# Mutating an antibody Fv against a V-type ATPase F subunit

The target was the F subunit of a bacterial vacuolar H+-transporting two-sector ATPase.

Target sequence: MKFFAIGDETMVAGFNLVGVDGIVVEGADDALEALDKALNSKDVGIVIVSERIASQIQERIEEYTFTHTFPLIIEVPDRTGPVEGRTSIRDLVRSAVGFNV

Starting Fv, numbered sequentially along each chain: VH: EVQLQQSGAELVRPGALVKLSCKASGFTITNNFMHWVKQRPEQGLEWIGRINPKYGKTIYDPKFQGKASITADTSSNTAYLQLSSLTSEDTAVYYCARESFDSLEGLLDYWGQGTSVTVSS VL: DIQMTQSPASLSVSVGETVTITCRASENINDFLAWYQQKQGKSPQLLVYAADNLADGVPSRFSGSGSGTQYSLKINSLQSEDFGNYYCQHGTILSPVTFGGGTKLEIK

A model of the two together, with the target as the first chain:
Amino acid sequence: MKFFAIGDETMVAGFNLVGVDGIVVEGADDALEALDKALNSKDVGIVIVSERIASQIQERIEEYTFTHTFPLIIEVPDRTGPVEGRTSIRDLVRSAVGFNV
Amino acid sequence: EVQLQQSGAELVRPGALVKLSCKASGFTITNNFMHWVKQRPEQGLEWIGRINPKYGKTIYDPKFQGKASITADTSSNTAYLQLSSLTSEDTAVYYCARESFDSLEGLLDYWGQGTSVTVSS
Amino acid sequence: DIQMTQSPASLSVSVGETVTITCRASENINDFLAWYQQKQGKSPQLLVYAADNLADGVPSRFSGSGSGTQYSLKINSLQSEDFGNYYCQHGTILSPVTFGGGTKLEIK
């Protein structure tokens, strides 16, 4: 079970230092391809996405997390900090649990 | 069983255009990247480019920009390579290959049988 | 772009011998390296992925090793069906694919 990081150069380099493979992406198109491949990999259990990148592909992340339990998608701040006004995985999970309770 | 079936050999004149096909069976190309690789007689492998059929996005080796055009038809589960302005340098065997999504590498785990293109004057 | 330097370019050996083929990357490729075998007149076939994992159906006399910029394919106790061309390859999810120049393995 591996981690895989998707984000900017600084984020990916930081994760590489602790043995987490990653890919540097600049925009939504590259991020969608990286995400789809990581989510289909048999070896990946957790995909780490910078919040800035996640905000650009939020619909795909929401679609995936609604239909799948694994791999997990975790959003982390990049060098620019959290992106205001977007839905995180925590908020999606919280909403789903609240609806069922 | 995963298979990639390529179209038959082509004998063409310089300056012509040719379109090669690669029909996949045993998997759906929309969940994979499809690659094209050139091999001149008695030469090594040269990567041409690849397509993501799900989004239609292509990436090419700069050497093949303007020479090659890669497309896919998801309804027929087929990838295509179009070669334009053919010269003797384009005489080669052309392979299609699937990029495995089982790992994070750009692995080419299944290859077609190859299509021979001969450009003769 | 990452360059892959493969050596030797050709090798003439006998059945039963052990050979090593090397591939050097121009920068650290983090074990994102595959090896392919191409027998004469056939398409390439995947042998090794992630530097040291054998693909399904590949005999255990094949092994991959290495890290960083230096990688090797070892073939123990060569058999007659092992002669042909061998290529290393680097690629990641979004990067271009890069092949080594190839190694022709010939019967002595």

All structures and outcomes here were predicted by computation, and none was measured.

## Step 1: Heavy Arg50 to Ser

In the starting design, the first incumbent, heavy Arg50 of CDR-H2 formed a salt bridge with target Glu33. With Ser, the modelled interface deteriorated sharply, and no reliable pose emerged. A short, neutral side chain presumably could not replace the charge pair.

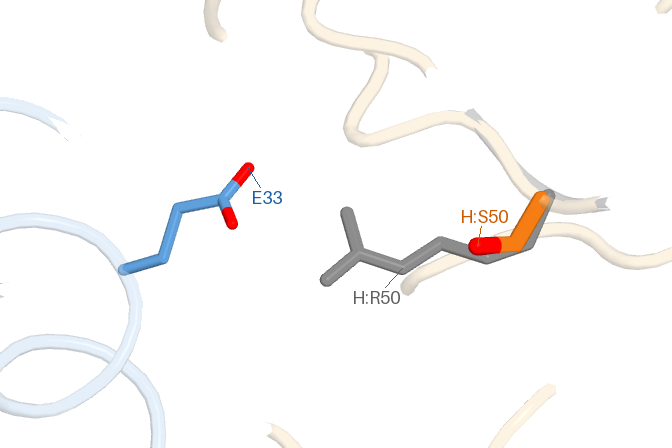
Heavy Arg50 to Ser, overlaid on the incumbent's pose by target Glu33, with the old side chain gray, the new orange and target residues blue. Each close-up shows one of several predicted models, with close polar atoms joined by dashes; a bond that most other predictions lack is treated as absent in the text.

## Step 2: Light Ile93 to Val and Leu94 to Ile

In CDR-L3, light Ile93 lay against target Phe4 and Lys37, and light Leu94 against target Ile23 and Asp30. The calculation favored the pair, which became the incumbent. Val93 met target Ala34 and Lys37, while Ile94 added target Glu33 to its predecessor's partners. The reshaped nonpolar surface may have fitted the target helix better, though neither mutation could be credited alone.

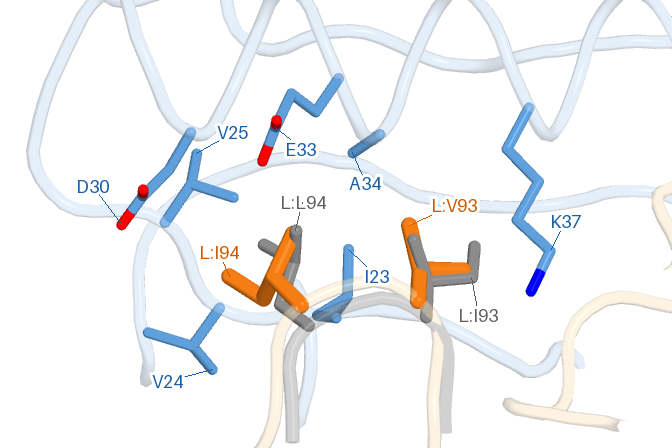
Light Ile93 to Val and Leu94 to Ile near target Ile23, Asp30, Glu33, Ala34 and Lys37.

## Step 3: Heavy Leu104 to Phe

Heavy Leu104, in CDR-H3, rested on target Phe4, Ala38 and Val44. Phe was disfavored. The ring reached target Lys37 and Ser41 but left Val44, and the backbone hydrogen bond to target Lys37 passed from heavy Glu105 to heavy Ser103. The extra bulk probably disturbed the loop.

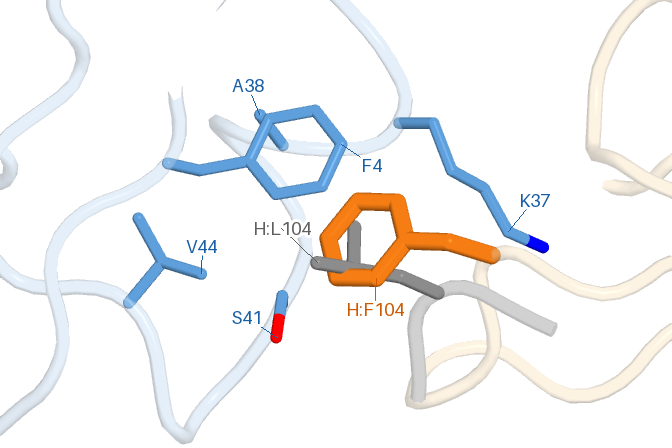
Heavy Leu104 to Phe among target Phe4, Lys37, Ala38, Ser41 and Val44.

## Step 4: Light Ile94 to Gly

Light Ile94 covered target Ile23, Asp30 and Glu33. The modelled interface deteriorated with Gly, which only grazed target Glu33. Lost packing was the likely cause.

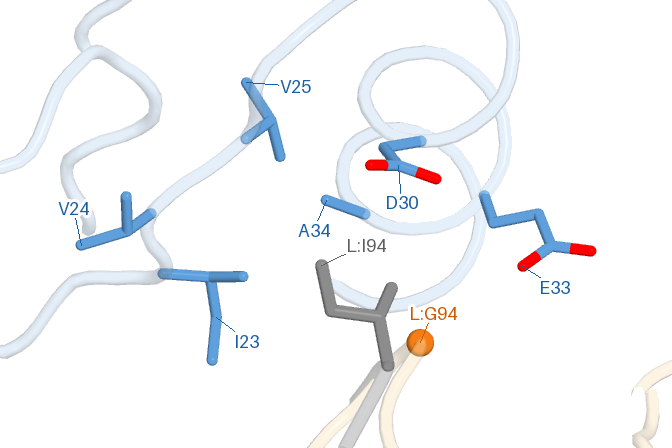
Light Ile94 to Gly near target Ile23, Asp30 and Glu33.

## Step 5: Heavy Glu99 to Gln

Heavy Glu99, in CDR-H3, lay against target Lys37 and formed a salt bridge with it. The calculation strongly disfavored Gln and found no dependable pose. Since Gln is similar in shape but neutral, the charge appeared to be what mattered.

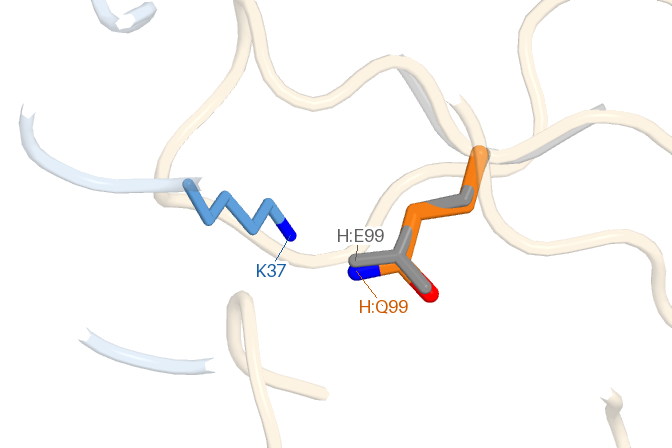
Heavy Glu99 to Gln, overlaid on the incumbent's pose by target Lys37.

## Step 6: Heavy Gly106 to Tyr

Heavy Gly106, in CDR-H3, just brushed target Lys37. Tyr caused a large deterioration of the modelled interface, leaving the pose uncertain. There may have been too little room for an aromatic ring.

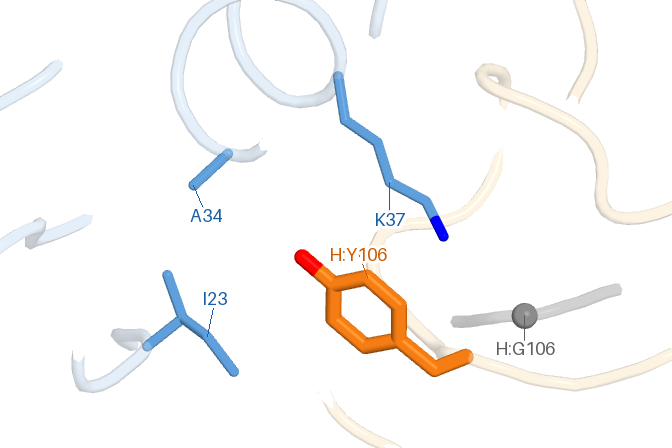
Heavy Gly106 to Tyr near target Ile23, Ala34 and Lys37.

## Step 7: Heavy Ser100 to Ala

Heavy Ser100, in CDR-H3, made only marginal contact with target Lys37. The modelled interface improved, and Ala was carried forward. Its backbone hydrogen-bonded to target Lys37, while that of heavy Glu105 ceased to. Heavy Phe33 and Leu104 gained contact with that lysine as heavy Phe101 lost it. These exchanges suggested a resettled loop but did not clearly explain the gain.

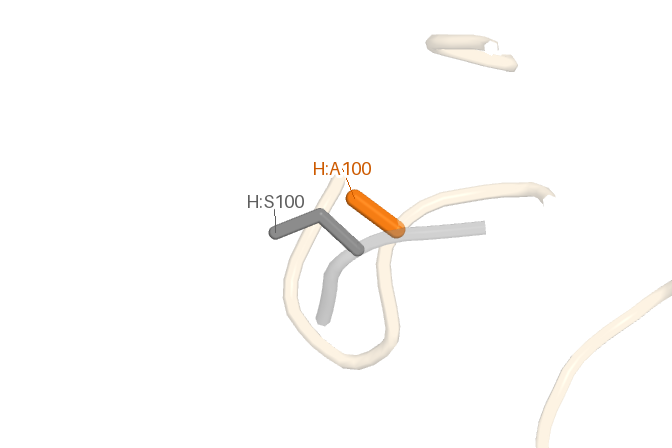
Heavy Ser100 to Ala, with no target residue near enough to be drawn.

## Step 8: Heavy Lys54 to Tyr and Leu104 to Ile

Heavy Lys54, in CDR-H2, paired with target Asp36 but sat near the like-charged target Arg60. Heavy Leu104 touched target Phe4, Lys37 and Ala38. Together the mutations were heavily disfavored, and no trustworthy pose resulted. The lost salt bridge, the altered branching at heavy 104, or both could have been responsible.

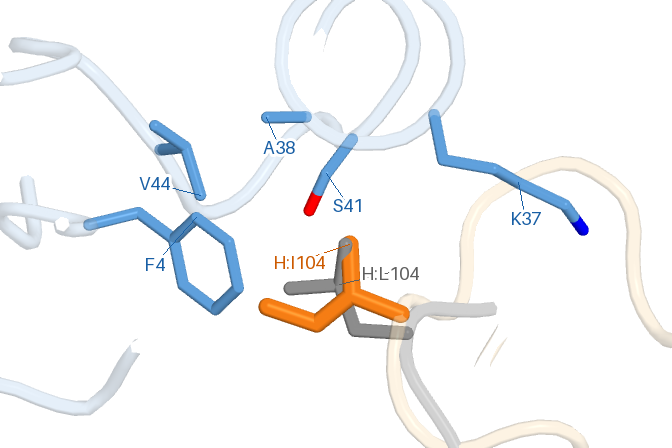
Heavy Leu104 to Ile near target Phe4, Lys37 and Ala38.

## Step 9: Light Thr92 to Phe

Light Thr92, in CDR-L3, contacted only target Ile23. With Phe the modelled interface improved greatly, giving a new incumbent. The ring spread over target Phe4, Gly22 and Ile23, probably burying a nonpolar strand surface that Thr had left open. Elsewhere, heavy Asp102 gained a backbone-to-backbone hydrogen bond with target Lys42, and heavy Ala100 lost its bond to target Lys37.

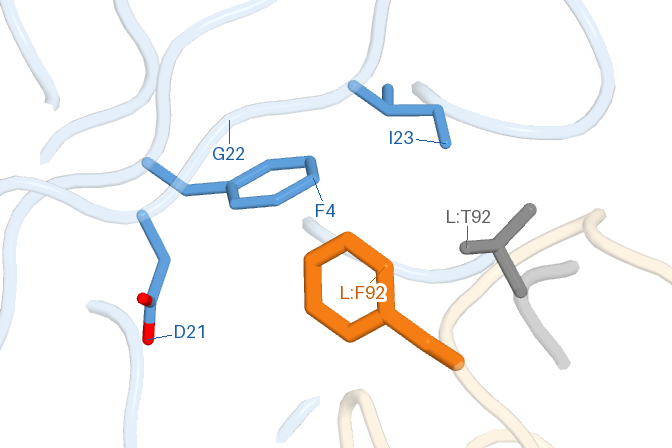
Light Thr92 to Phe beside target Phe4, Gly22 and Ile23.

## Step 10: Light Phe92 to Leu

Light Phe92 spanned target Phe4, Gly22 and Ile23. Leu was disfavored by the calculation. Like Thr, it reached only Ile23, and the backbones of light Val93 and heavy Glu105 lost hydrogen bonds to target Lys37. The patch seemed to need a broad ring as well as hydrophobicity.

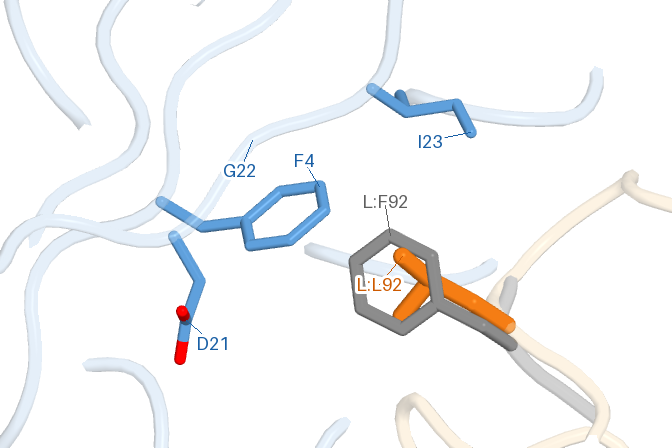
Light Phe92 to Leu beside target Phe4, Gly22 and Ile23.

## Step 11: Heavy Leu104 to Phe

In the current incumbent, heavy Leu104 sat against target Phe4, Ala38 and Val44. Phe again made the modelled interface deteriorate. It kept all three partners and added target Lys37 and Ser41, but backbone hydrogen bonds from heavy Asp102 to target Lys42 and heavy Glu105 to target Lys37 disappeared. Wider contact apparently did not repay the disturbance to the loop.

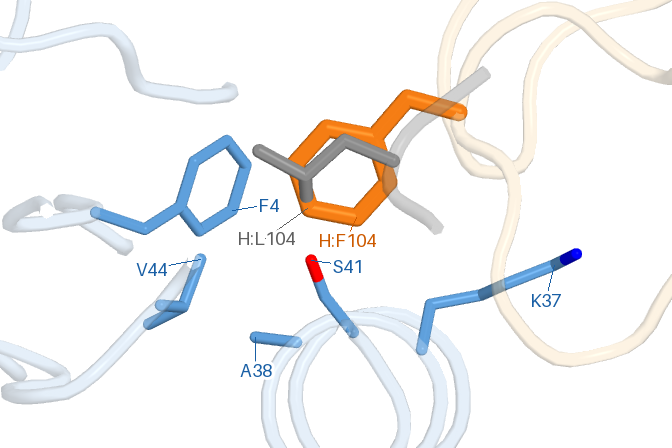
Heavy Leu104 to Phe among target Phe4, Lys37, Ala38, Ser41 and Val44.

## Step 12: Heavy Tyr55 to Leu

Heavy Tyr55, in CDR-H2, lay across target Leu32 and Glu33 and hydrogen-bonded to target Asp36. Leu was strongly disfavored, and the complex could not be placed with confidence. Losing both the ring and its hydroxyl was the probable cause.

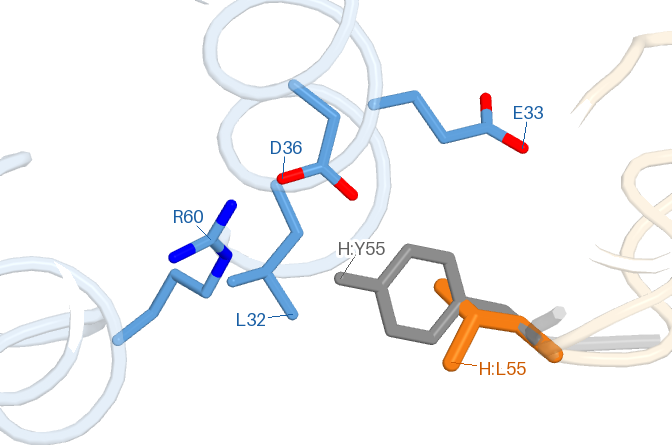
Heavy Tyr55 to Leu, overlaid on the incumbent's pose by target Leu32, Glu33 and Asp36.

## Step 13: Heavy Tyr55 to Asn and light Phe92 to Asn

Heavy Tyr55 engaged target Leu32, Glu33 and Asp36, while light Phe92 covered target Phe4, Gly22 and Ile23. The modelled interface deteriorated severely, with no credible pose. Small amides presumably could not replace the aromatic packing, though each mutation's share was unknown.

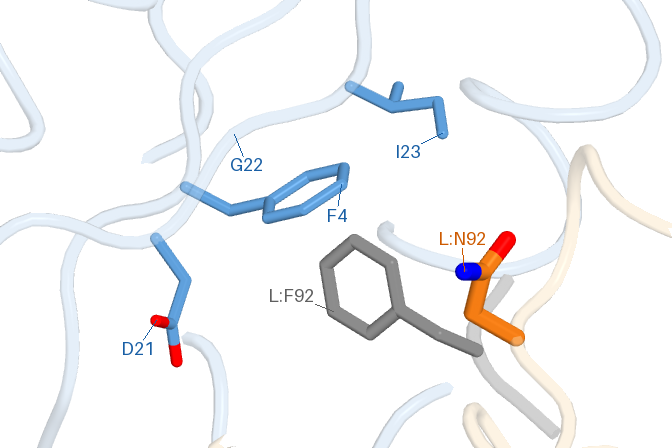
Light Phe92 to Asn, overlaid on the incumbent's pose by target Phe4, Gly22 and Ile23.

## Step 14: Heavy Asp102 to Leu

Heavy Asp102, in CDR-H3, shared a backbone-to-backbone hydrogen bond with target Lys42. The calculation disfavored Leu by a wide margin and gave no secure pose. A backbone contact alone did not explain this. Asp may have supported the loop's shape or complemented the lysine's charge.

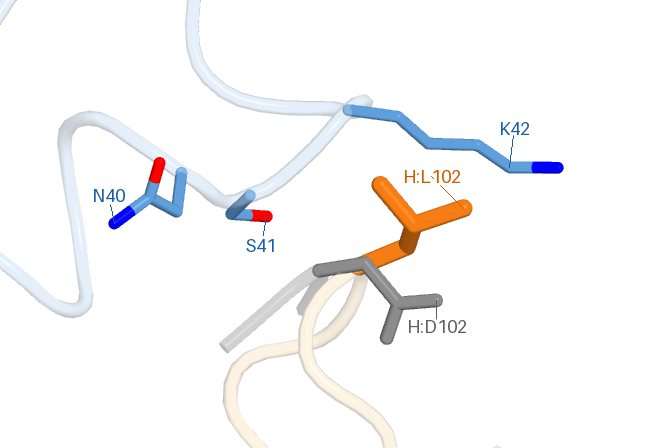
Heavy Asp102 to Leu near target Asn40, Ser41 and Lys42.

## Step 15: Heavy Tyr55 to Ile

Heavy Tyr55 rested on target Leu32 and Glu33, with a hydrogen bond to target Asp36. Ile brought a steep deterioration of the modelled interface. It touched only Glu33, the pose shifted, and heavy Arg50 lost its salt bridge to that glutamate. Tyr may thus have helped hold its neighbours in register.

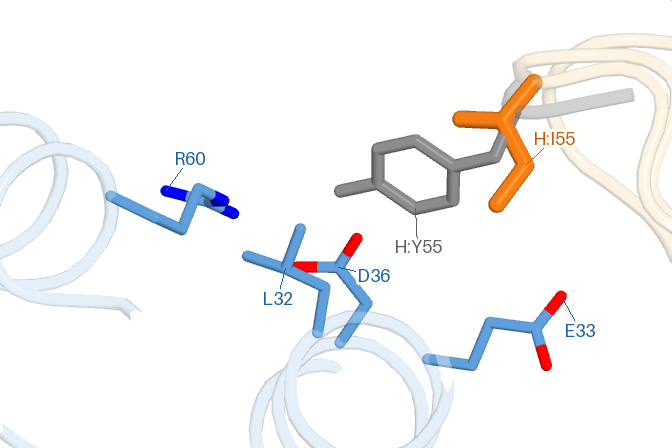
Heavy Tyr55 to Ile near target Leu32, Glu33 and Asp36.

## Step 16: Heavy Tyr55 to Asn and Gly106 to Glu

Heavy Tyr55 contacted target Leu32, Glu33 and Asp36, and heavy Gly106 skimmed target Lys37. The pair was disfavored. Asn55 scarcely met target Glu33, Glu106 formed no salt bridge with target Lys37, and heavy Lys54 lost its pairing with target Asp36. The contacts did not explain why this setback was milder than earlier ones at either position.

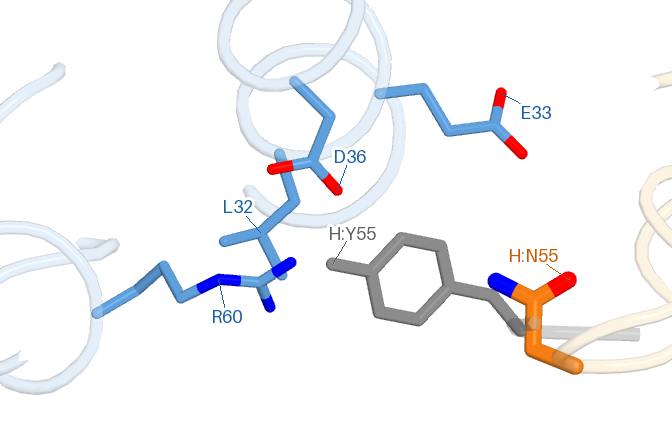
Heavy Tyr55 to Asn near target Leu32, Glu33 and Asp36.

## What the predictions favor

The best design came from step 9 and combined heavy Ala100 with light Phe92, Val93 and Ile94. Its interface was confidently modelled and greatly improved over the start.

Final sequence: VH: EVQLQQSGAELVRPGALVKLSCKASGFTITNNFMHWVKQRPEQGLEWIGRINPKYGKTIYDPKFQGKASITADTSSNTAYLQLSSLTSEDTAVYYCAREAFDSLEGLLDYWGQGTSVTVSS VL: DIQMTQSPASLSVSVGETVTITCRASENINDFLAWYQQKQGKSPQLLVYAADNLADGVPSRFSGSGSGTQYSLKINSLQSEDFGNYYCQHGFVISPVTFGGGTKLEIK

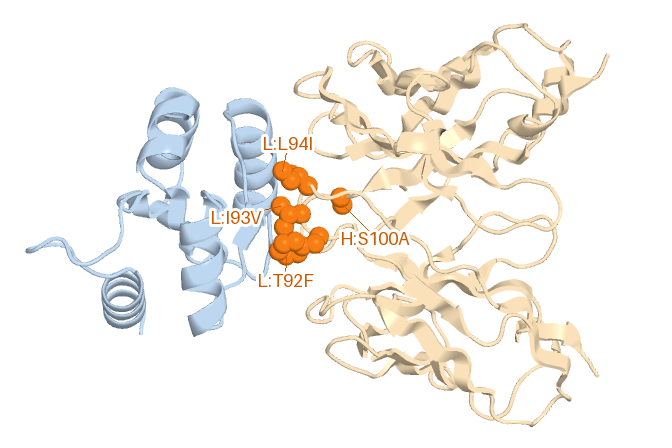
The final complex, with the target pale blue, the binder pale orange and side chains that differ from the start as orange spheres.

The predictions favor complementary charges along the target helix: heavy Arg50 for target Glu33, and heavy Glu99 for target Lys37. Heavy Lys54 and Lys57 also paired with the helix's acidic residues, though neither was tested alone. Heavy 55 prefers Tyr, which both packs and hydrogen-bonds to target Asp36.

On the nonpolar patch around target Phe4 and Ile23, the calculation favors an aromatic ring at light 92, compact branched side chains at light 93 and 94, and Leu at heavy 104. Within CDR-H3 it prefers Ala at 100, Asp at 102 and Gly at 106.

The predictions argue against neutralizing the heavy Arg50 or Glu99 salt bridges, shrinking heavy Tyr55 or light Phe92 and Ile94, making heavy 102 hydrophobic, or placing rings at heavy 104 and 106.